Biochemist: The target is an HxlR-type helix-turn-helix domain protein from Flavobacterium. Where does the antibody Fv sit on it?

Target sequence: MKIKTQDNFPQNNPETSDAVANKNDIIPIMDALYVINGKWRIPIMITLMEGSKRFGEIQKEIDKITSKVLAHELKEMELNSFVEKKTCDESPLRAEYTLTQYSLLLEPVLSSLRDFGILHRKKIREQAV

Starting Fv: VH: EVQLVQSGPELKKPGASVKVSCKASGYTLTDYPINWVRQAPGQGLEWMGWIITDVAKPTYADDFKGRFVFSLDTSVSTAYLQISSLKAEDTAVYYCERILGYSNWGQGTLVTVSS VL: DIQVTQSPSSLSASVGDRVTITCITSTDVRKALNWYQQKPGKVPKLLISGASNLQPGVPSRFSGSGSGTDFTLTISSLQPEDVATYYCLQKRYLPYTFGQGTKVEIK

Predicted structure:
């Protein structure tokens, strides 16, 4: 559950619960999770790391995504400045999507998530034996 | 006519510092990221990292964390690579490359480190 | 780090020959692989992005294929101006990693 804006706690009080100290960490972490969360955003980003692609090309690369869902996700990613839609003036029906420079800020984050996911999956498999 | 023009060759002693410049023209520096790529003499290409130019945020490959610093001066449309505490193994050609649009390379800067 | 291994390390072929260079990655990088050409004494040049997308101005005798871990750069009919070292680069995972290069010569 996302941490909502709360009453301001005194920041000079070391006896205040960790909730006050954690506001400076929790809200930014939750914002980052909100941006990358969802079934489709990371798969779309990974697909576009390969280069600019037309809508249909993205859809083919992501198993089981519908056109309606892909359109919604691409629009959300545009609004968050991760994706831009490029139209060709000579051929406007051939719009392409590309990752923005801003989206590259996510690559170290995704790298860390991947590394953790690999280790965690290994740990869980070893427990099941 | 996008161009990346790098500073000239450098001859340095171990322990010194060097700052390689990469001046961009034909586009706005802050519109595209800049890669830095190293090529030691007779060797292949090595990705050093990039700088996200709209927020001046670098990312380094592990071998280049520490002594290597990417920076920008947007007032002169220039990206920089600074190497401190130079070692003999830093001898190489250093390239800047604009990415995410078309790929455009600087001409390379030879840094020679010898006693 | 993702290991990227090119083969062969060098080759020599006659004008008109079909040349094939391979690039093997240690993990699945999908199609996030570029090919670069570096002619002697020159700066590198991007030939192919996304495994198979030929860059503007690159002769059609160059082609790329592959996905996952196995990638190929093909020169359908080698020309004298193709003498160069060719590099692949995986760009799926940080840090990005180049292959060690393949030197192509005429003879």
């Amino acid at each position: 559950m996302k941490i909502k804006t709360q009453d301001n706690f005194p920041q000079n009080n070391p006896e205040t619960s960790d909730a006050v100290a954690n506001k400076n960490d929790i809200i930014p972490i939750m914002d980052a999770l909100y941006v990358i969360n969802g079934k489709w955003r990371i798969p779309i980003m990974i697909t576009l790391m390969e280069g600019s692609k037309r809508f249909g090309e993205i859809q083919k690369e992501i198993d089981k995504i519908t056109s309606k869902v892909l359109a919604h996700e691409l629009k959300e990613m545009e609004l968050n400045s991760f994706v831009e839609k490029k139209t060709c003036d000579e051929s406007p029906l051939r719009a392409e999507y590309t990752l923005t420079q801003y989206s590259l800020l996510l690559e170290p984050v995704l790298s860390s998530l991947r590394d953790f996911g690999i280790l965690h999956r290994k740990k869980i498999r070893e427990q099941a034996v | 006519e996008v161009q990346l023009v790098q500073s000239g060759p450098e001859l340095k002693k171990p322990g010194a510092s060097v700052k390689v410049s990469c001046k961009a023209s034909g586009y706005t520096l802050t519109d595209y990221p800049i890669n830095w790529v190293r090529q030691a003499p007779g060797q292949g290409l090595e990705w050093m990292g990039w700088i996200i130019t709209d927020v001046a945020k670098p990312t380094y490959a592990d071998d280049f964390k520490g002594r290597f610093v990417f920076s920008l001066d947007t007032s002169v449309s220039t990206a920089y690579l600074q190497i401190s505490s130079l070692k003999a193994e830093d001898t190489a050609v250093y390239y800047c490359e604009r990415i995410l649009g078309y790929s455009n390379w600087g001409q390379g800067t030879l840094v020679t480190v010898s006693s | 780090d993702i290991q990227v291994t090119q083969s062969p390390s060098s080759l020599s072929a006659s004008v008109g020959d079909r040349v094939t260079i391979t690039c093997i990655t240690s993990t699945d990088v999908r199609k996030a692989l570029n090919w670069y050409q570096q002619k002697p004494g020159k700066v590198p040049k991007l030939l192919i992005s996304g495994a198979s997308n030929l860059q503007p101005g690159v002769p059609s005798r160059f082609s790329g294929s592959g996905s996952g871990t196995d990638f190929t750069l093909t020169i359908s009919s080698l020309q004298p101006e193709d003498v160069a070292t060719y590099y692949c680069l995986q760009k799926r995972y940080l840090p990005y990693t180049f292959g060690q290069g393949t030197k192509v010569e005429i003879k």

Structural biologist: On a mostly helical surface that mixes hydrophobic and charged side chains. Every structure and outcome here is a computer prediction, with no laboratory measurement behind it. Numbering runs sequentially along each chain, and residues not marked VH or VL are the target's.

Biochemist: VH Asp31 in CDR-H1 makes a backbone hydrogen bond to Gln101. Does VH D31N strengthen binding?

Structural biologist: No, predicted binding stays about the same. Asparagine keeps the bond, which presumably doesn't depend on the side chain's charge.

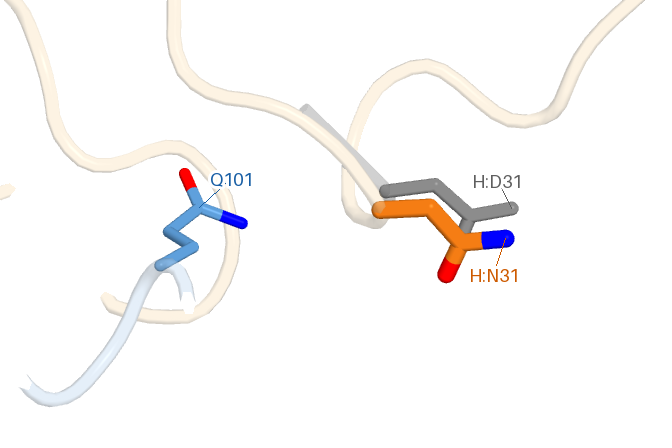
VH D31N beside Gln101, with the old side chain gray, the new one orange and the target blue. Each close-up shows one of several predicted models, with close polar atoms joined by dashes; the text counts only contacts that most of the models share.

Biochemist: VH Pro33 rests against Gln101 and Leu104, and VL Tyr93 against Arg114. Weaker or stronger with VH P33L/VL Y93F?

Structural biologist: Weaker, as modelled. VH Leu33 gains a backbone hydrogen bond to Gln101 but leaves Leu104. VL Phe93 still meets Arg114, while VL Arg92 loses Ile46. Leucine's bulk or the missing hydroxyl could be responsible.

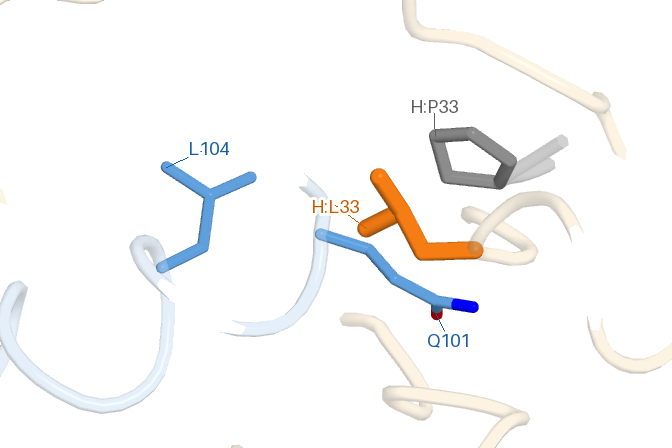
VH P33L with Gln101 and Leu104.

Biochemist: VH Gly101 in CDR-H3 has no stable contact. Could VH G101P boost affinity?

Structural biologist: No, it likely reduces it. Proline only grazes Lys86, and neighboring VH Leu100 loses Gln101 and Leu104. The loop may need glycine's backbone freedom to position that leucine.

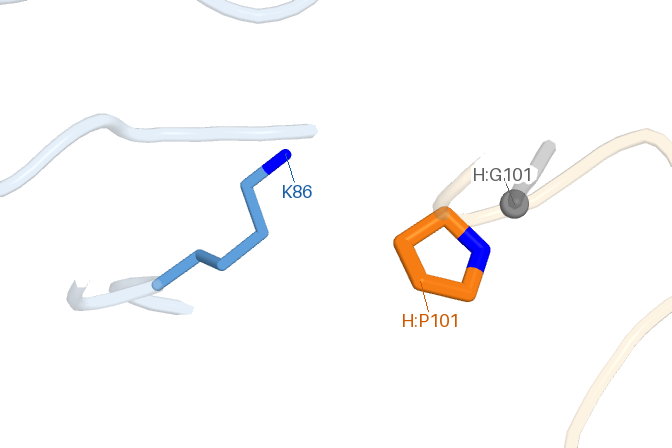
VH G101P near Lys86.

Biochemist: In CDR-L3, VL Leu94 lies against Glu107 and Pro108, and VL Tyr96 hydrogen-bonds to Glu107. Would VL L94P/Y96P help or hurt?

Structural biologist: Hurt, by prediction. VL Pro94 keeps only Glu107, VL Pro96 has no lasting contact, and VH Trp50 also loses Glu107. Two prolines may distort the loop, besides removing a hydrogen-bond donor.

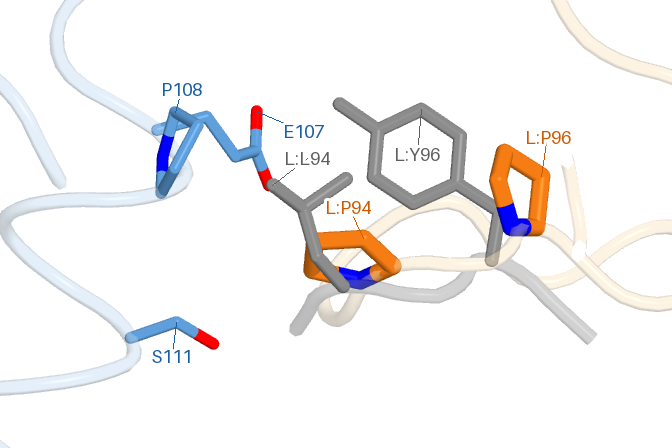
VL L94P/Y96P with Glu107, Pro108 and Ser111.

Biochemist: VH Ile52 in CDR-H2 touches Gln101, Leu104 and Leu105. Does VH I52L/VL Y96A, which also replaces that tyrosine bonded to Glu107, strengthen binding?

Structural biologist: No, computed binding gets weaker. Leucine keeps the same partners, but alanine cannot reach Glu107, and nearby contacts shift. The lost hydrogen bond is a plausible cause, though leucine's different branching could contribute.

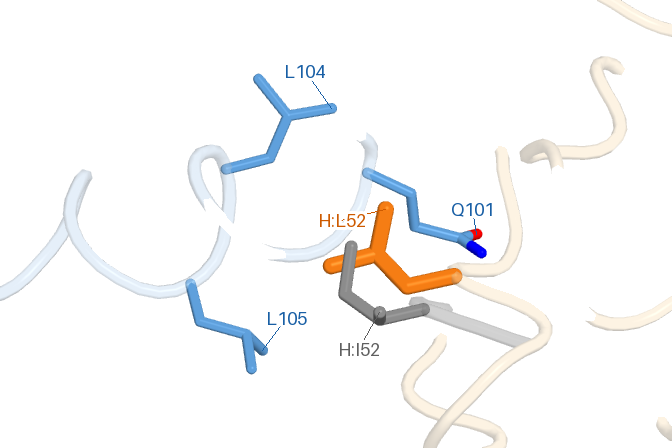
VH I52L with Gln101, Leu104 and Leu105.

Biochemist: VL Asn53 in CDR-L2 makes no regular contact, and VL Tyr96 has its bond to Glu107. Weaker or stronger with VL N53R/Y96R?

Structural biologist: Stronger in the prediction, so this mutant becomes the parent sequence. VL Arg53 forms a salt bridge with Glu96 and a hydrogen bond to the Ser52 backbone. VL Arg96 just brushes Glu107, and VL Lys91 now meets Glu50. Long, positive side chains seem to suit these glutamates, though neither mutation is tested alone.

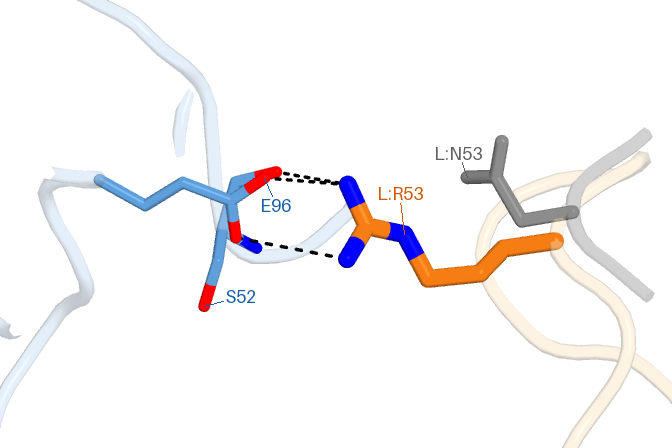
VL N53R with Ser52 and Glu96.

Biochemist: VL Thr27 in CDR-L1 skims Arg114. Could VL T27V boost affinity?

Structural biologist: No, it likely stays level. Valine drops that faint contact, which apparently contributes little.

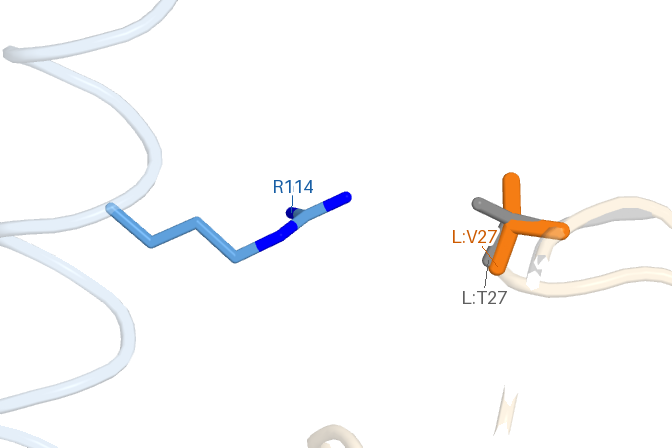
VL T27V near Arg114.

Biochemist: VL Arg92 now only grazes Ile46 and Met49, as VL Arg96 does Glu107. Would VL R92W/R96K help or hurt?

Structural biologist: It is predicted to hurt. Tryptophan settles against Ile46 and Met49, but lysine loses Glu107, as does VH Trp50, and VH Lys57 leaves Leu105. The added hydrophobic contact may not make up for these losses.

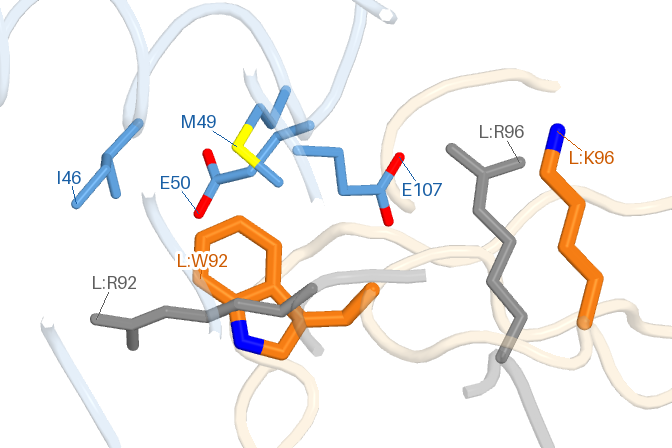
VL R92W/R96K with Ile46, Met49, Glu50 and Glu107.

Biochemist: VH Leu100 sits against Gln101 and Leu104. VL Arg30 forms salt bridges with Glu50 and Glu61, near the similarly charged Lys53. Does VH L100F/VL R30K strengthen binding?

Structural biologist: No, predicted binding gets far weaker. Phenylalanine adds Thr100 to its partners, but lysine loses both salt bridges and touches Ile46 instead. Arginine's broad guanidinium group may be needed to span both glutamates, although the ring could share the blame.

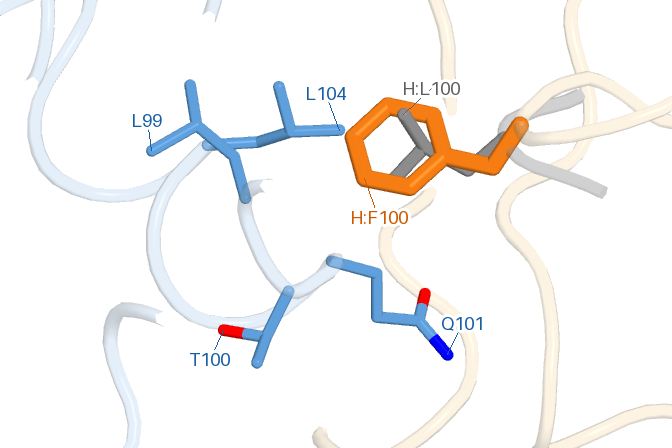
VH L100F with Leu99, Thr100, Gln101 and Leu104.

Biochemist: VH Asp54 leans on Gln101. Weaker or stronger with VH D54E?

Structural biologist: Stronger, as computed, and this is the new parent sequence. Glutamate makes a backbone hydrogen bond to Gln101. The charge is unchanged, so the extra methylene probably allows a better fit.

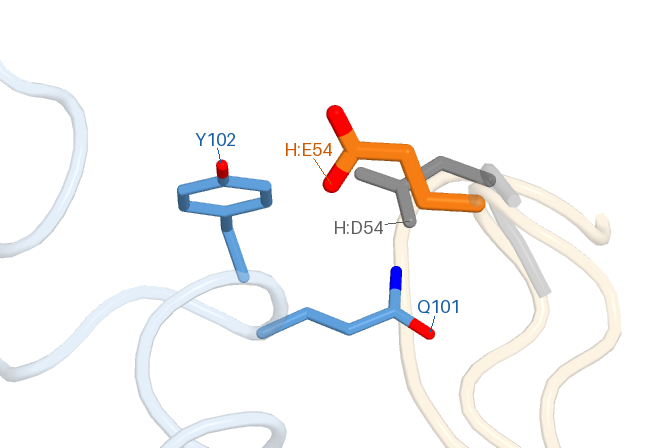
VH D54E with Gln101 and Tyr102.

Biochemist: VL Gly50 and Glu50 share a hydrogen bond between their backbones. Could VL G50K boost affinity?

Structural biologist: No, it likely reduces it. Lysine contacts Glu50 and Gly51 and bonds to the Ser52 backbone, while VL Arg96 gains a salt bridge with Glu107. But the glycine's bond disappears, VL Arg53 loses Ser52 and VL Lys91 loses Glu50. A long side chain here seems to displace its neighbors.

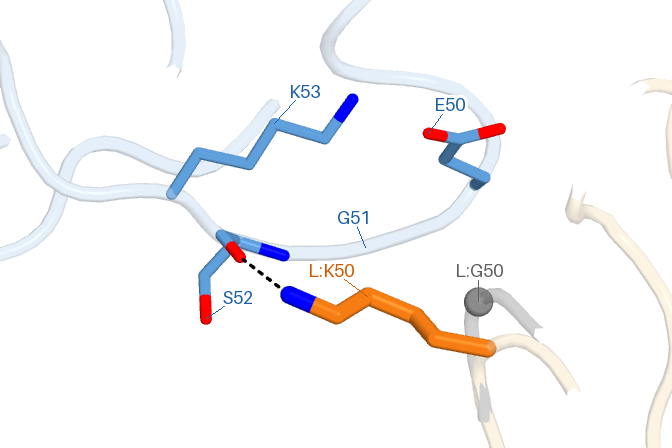
VL G50K with Glu50, Gly51, Ser52 and Lys53.

Biochemist: VH Thr53 hydrogen-bonds to Gln101 through backbone and side chain, and VL Leu94 covers Glu107 and Pro108. Would VH T53K/VL L94V help or hurt?

Structural biologist: Hurt badly, in the prediction. The mutant has no reliable placement on the target, so its contacts can't be read. Losing threonine's hydroxyl and shortening the leucine might loosen both chains' hold at once.

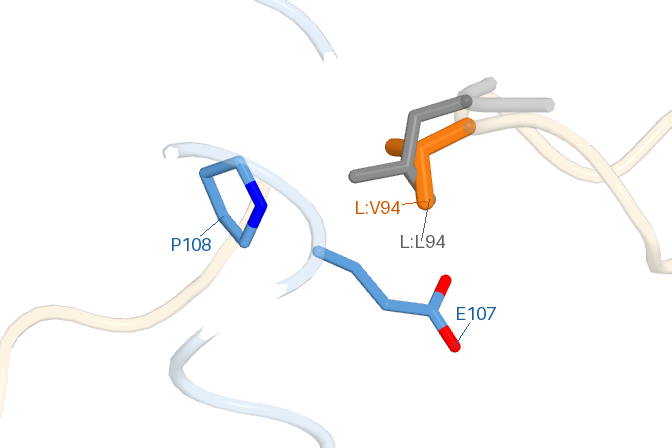
VL L94V laid onto the parent sequence's pose, with Glu107 and Pro108.

Biochemist: VH Pro33 touches Gln101 and Leu104, and VH Glu54 has its backbone bond to Gln101. Does VH P33S/E54D strengthen binding?

Structural biologist: No, modelled binding weakens. Serine gains a backbone bond to Gln101 and loses Leu104, while aspartate gives up its bond. Undoing the earlier gain could explain the result, so serine's own effect is unclear.

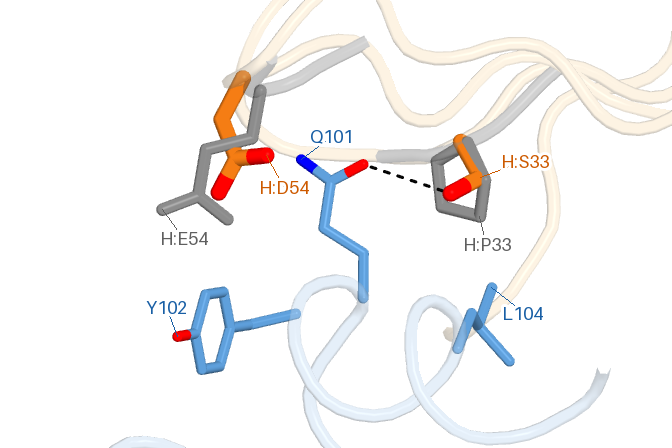
VH P33S/E54D with Gln101, Tyr102 and Leu104.

Biochemist: VH Trp50 lies against Leu104 and Glu107. Weaker or stronger with VH W50F?

Structural biologist: Neither, by prediction. The smaller ring keeps only Leu104, while VL Arg96 forms a salt bridge with Glu107, perhaps compensating. The parent sequence keeps tryptophan.

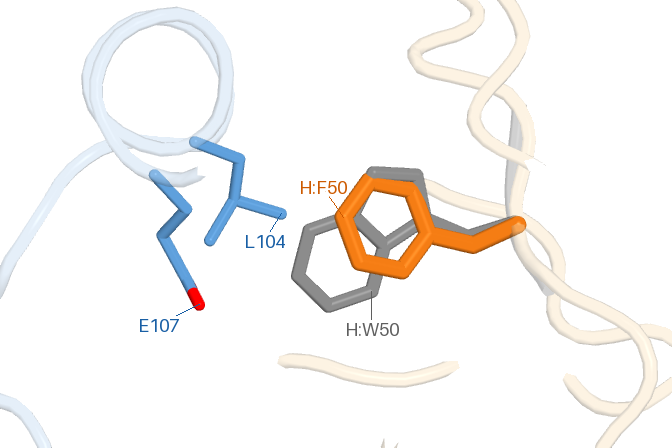
VH W50F with Leu104 and Glu107.

Biochemist: VH Tyr32 just reaches Gln101, and VL Ser49 in the framework just reaches Glu50. Could VH Y32W/VL S49Q boost affinity?

Structural biologist: No, it likely stays level. Tryptophan also skims Lys86, and glutamine Gly51, but these contacts are probably too glancing to matter.

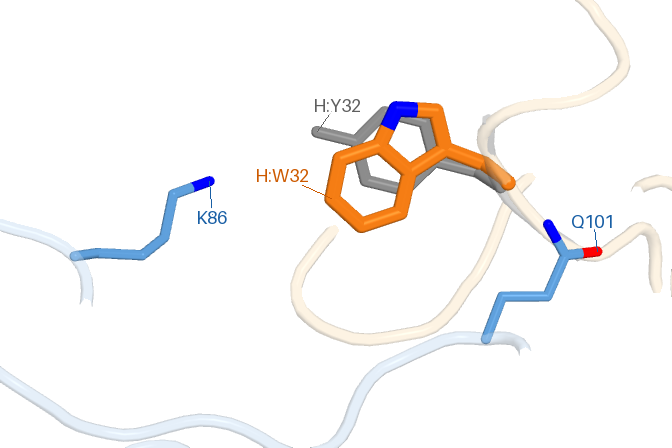
VH Y32W with Lys86 and Gln101.

Biochemist: VH Lys57 rests on Leu105, and VH Leu100 on Gln101 and Leu104. Would VH K57E/L100F help or hurt?

Structural biologist: It is expected to hurt. Glutamate keeps Leu105 and phenylalanine adds Leu99 and Thr100, so the contacts don't explain it. Both mutants carrying this phenylalanine fare worse, which casts suspicion on it, but each has a second mutation.

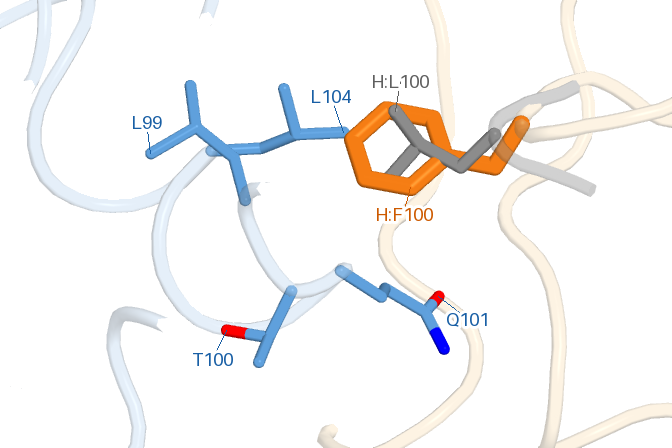
VH L100F with Leu99, Thr100, Gln101 and Leu104.

Biochemist: VH Pro33 and VH Ile52 both contact Gln101 and Leu104, and the isoleucine also meets Leu105. Does VH P33A/I52V strengthen binding?

Structural biologist: Yes, predicted binding strengthens, making this the parent sequence. Alanine trades proline's packing for a backbone hydrogen bond to Gln101, and valine keeps its partners. VL Arg96 gains the Glu107 salt bridge, though VH Glu54 loses its backbone bond. Leucine and serine at VH 33 also bond to Gln101, so that alone is no guarantee. Perhaps the smaller pair fits the helix better.

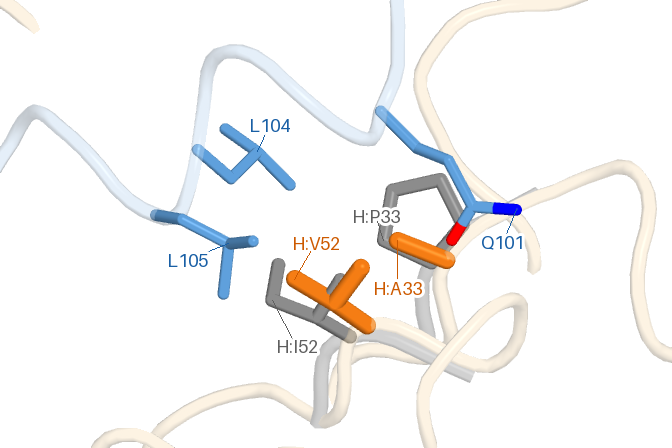
VH P33A/I52V with Gln101, Leu104 and Leu105.

Biochemist: Which design is best overall?

Structural biologist: That one, carrying VH P33A/I52V/D54E and VL N53R/Y96R. It is predicted to bind far better than the starting Fv, with a confidently modelled interface.

Final Fv: VH: EVQLVQSGPELKKPGASVKVSCKASGYTLTDYAINWVRQAPGQGLEWMGWIVTEVAKPTYADDFKGRFVFSLDTSVSTAYLQISSLKAEDTAVYYCERILGYSNWGQGTLVTVSS VL: DIQVTQSPSSLSASVGDRVTITCITSTDVRKALNWYQQKPGKVPKLLISGASRLQPGVPSRFSGSGSGTDFTLTISSLQPEDVATYYCLQKRYLPRTFGQGTKVEIK

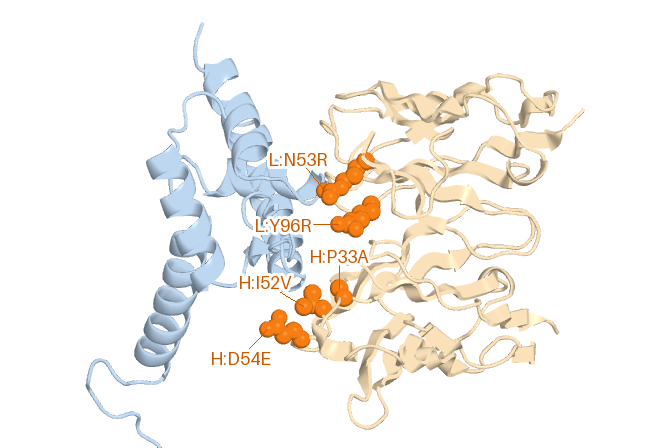
The final complex, with the target pale blue, the Fv pale orange and the side chains that differ from the start as orange spheres.

Biochemist: So what does this target want from a binder?

Structural biologist: The predictions favor hydrogen bonds around Gln101, from VH Thr30, Asp31, Ala33 and Thr53, with glutamate over aspartate at VH 54. Leu104 and Leu105 suit modest aliphatic side chains, VH Val52, Val55 and Leu100 between them, plus an aromatic ring at VH 50. VL Leu94 covers Pro108. The glutamates favor arginines: VL 30 for Glu50 and Glu61, VL 53 for Glu96, and VL 96 for Glu107.

They argue against replacing VH Gly101 with proline or VL Gly50 with lysine. With less certainty, since these mutations come in pairs, they also disfavor prolines at VL 94 and 96, phenylalanine at VH 100, and lysine at VH 53, VL 30 or VL 96. Extra contacts seem to be worth little when they displace existing ones.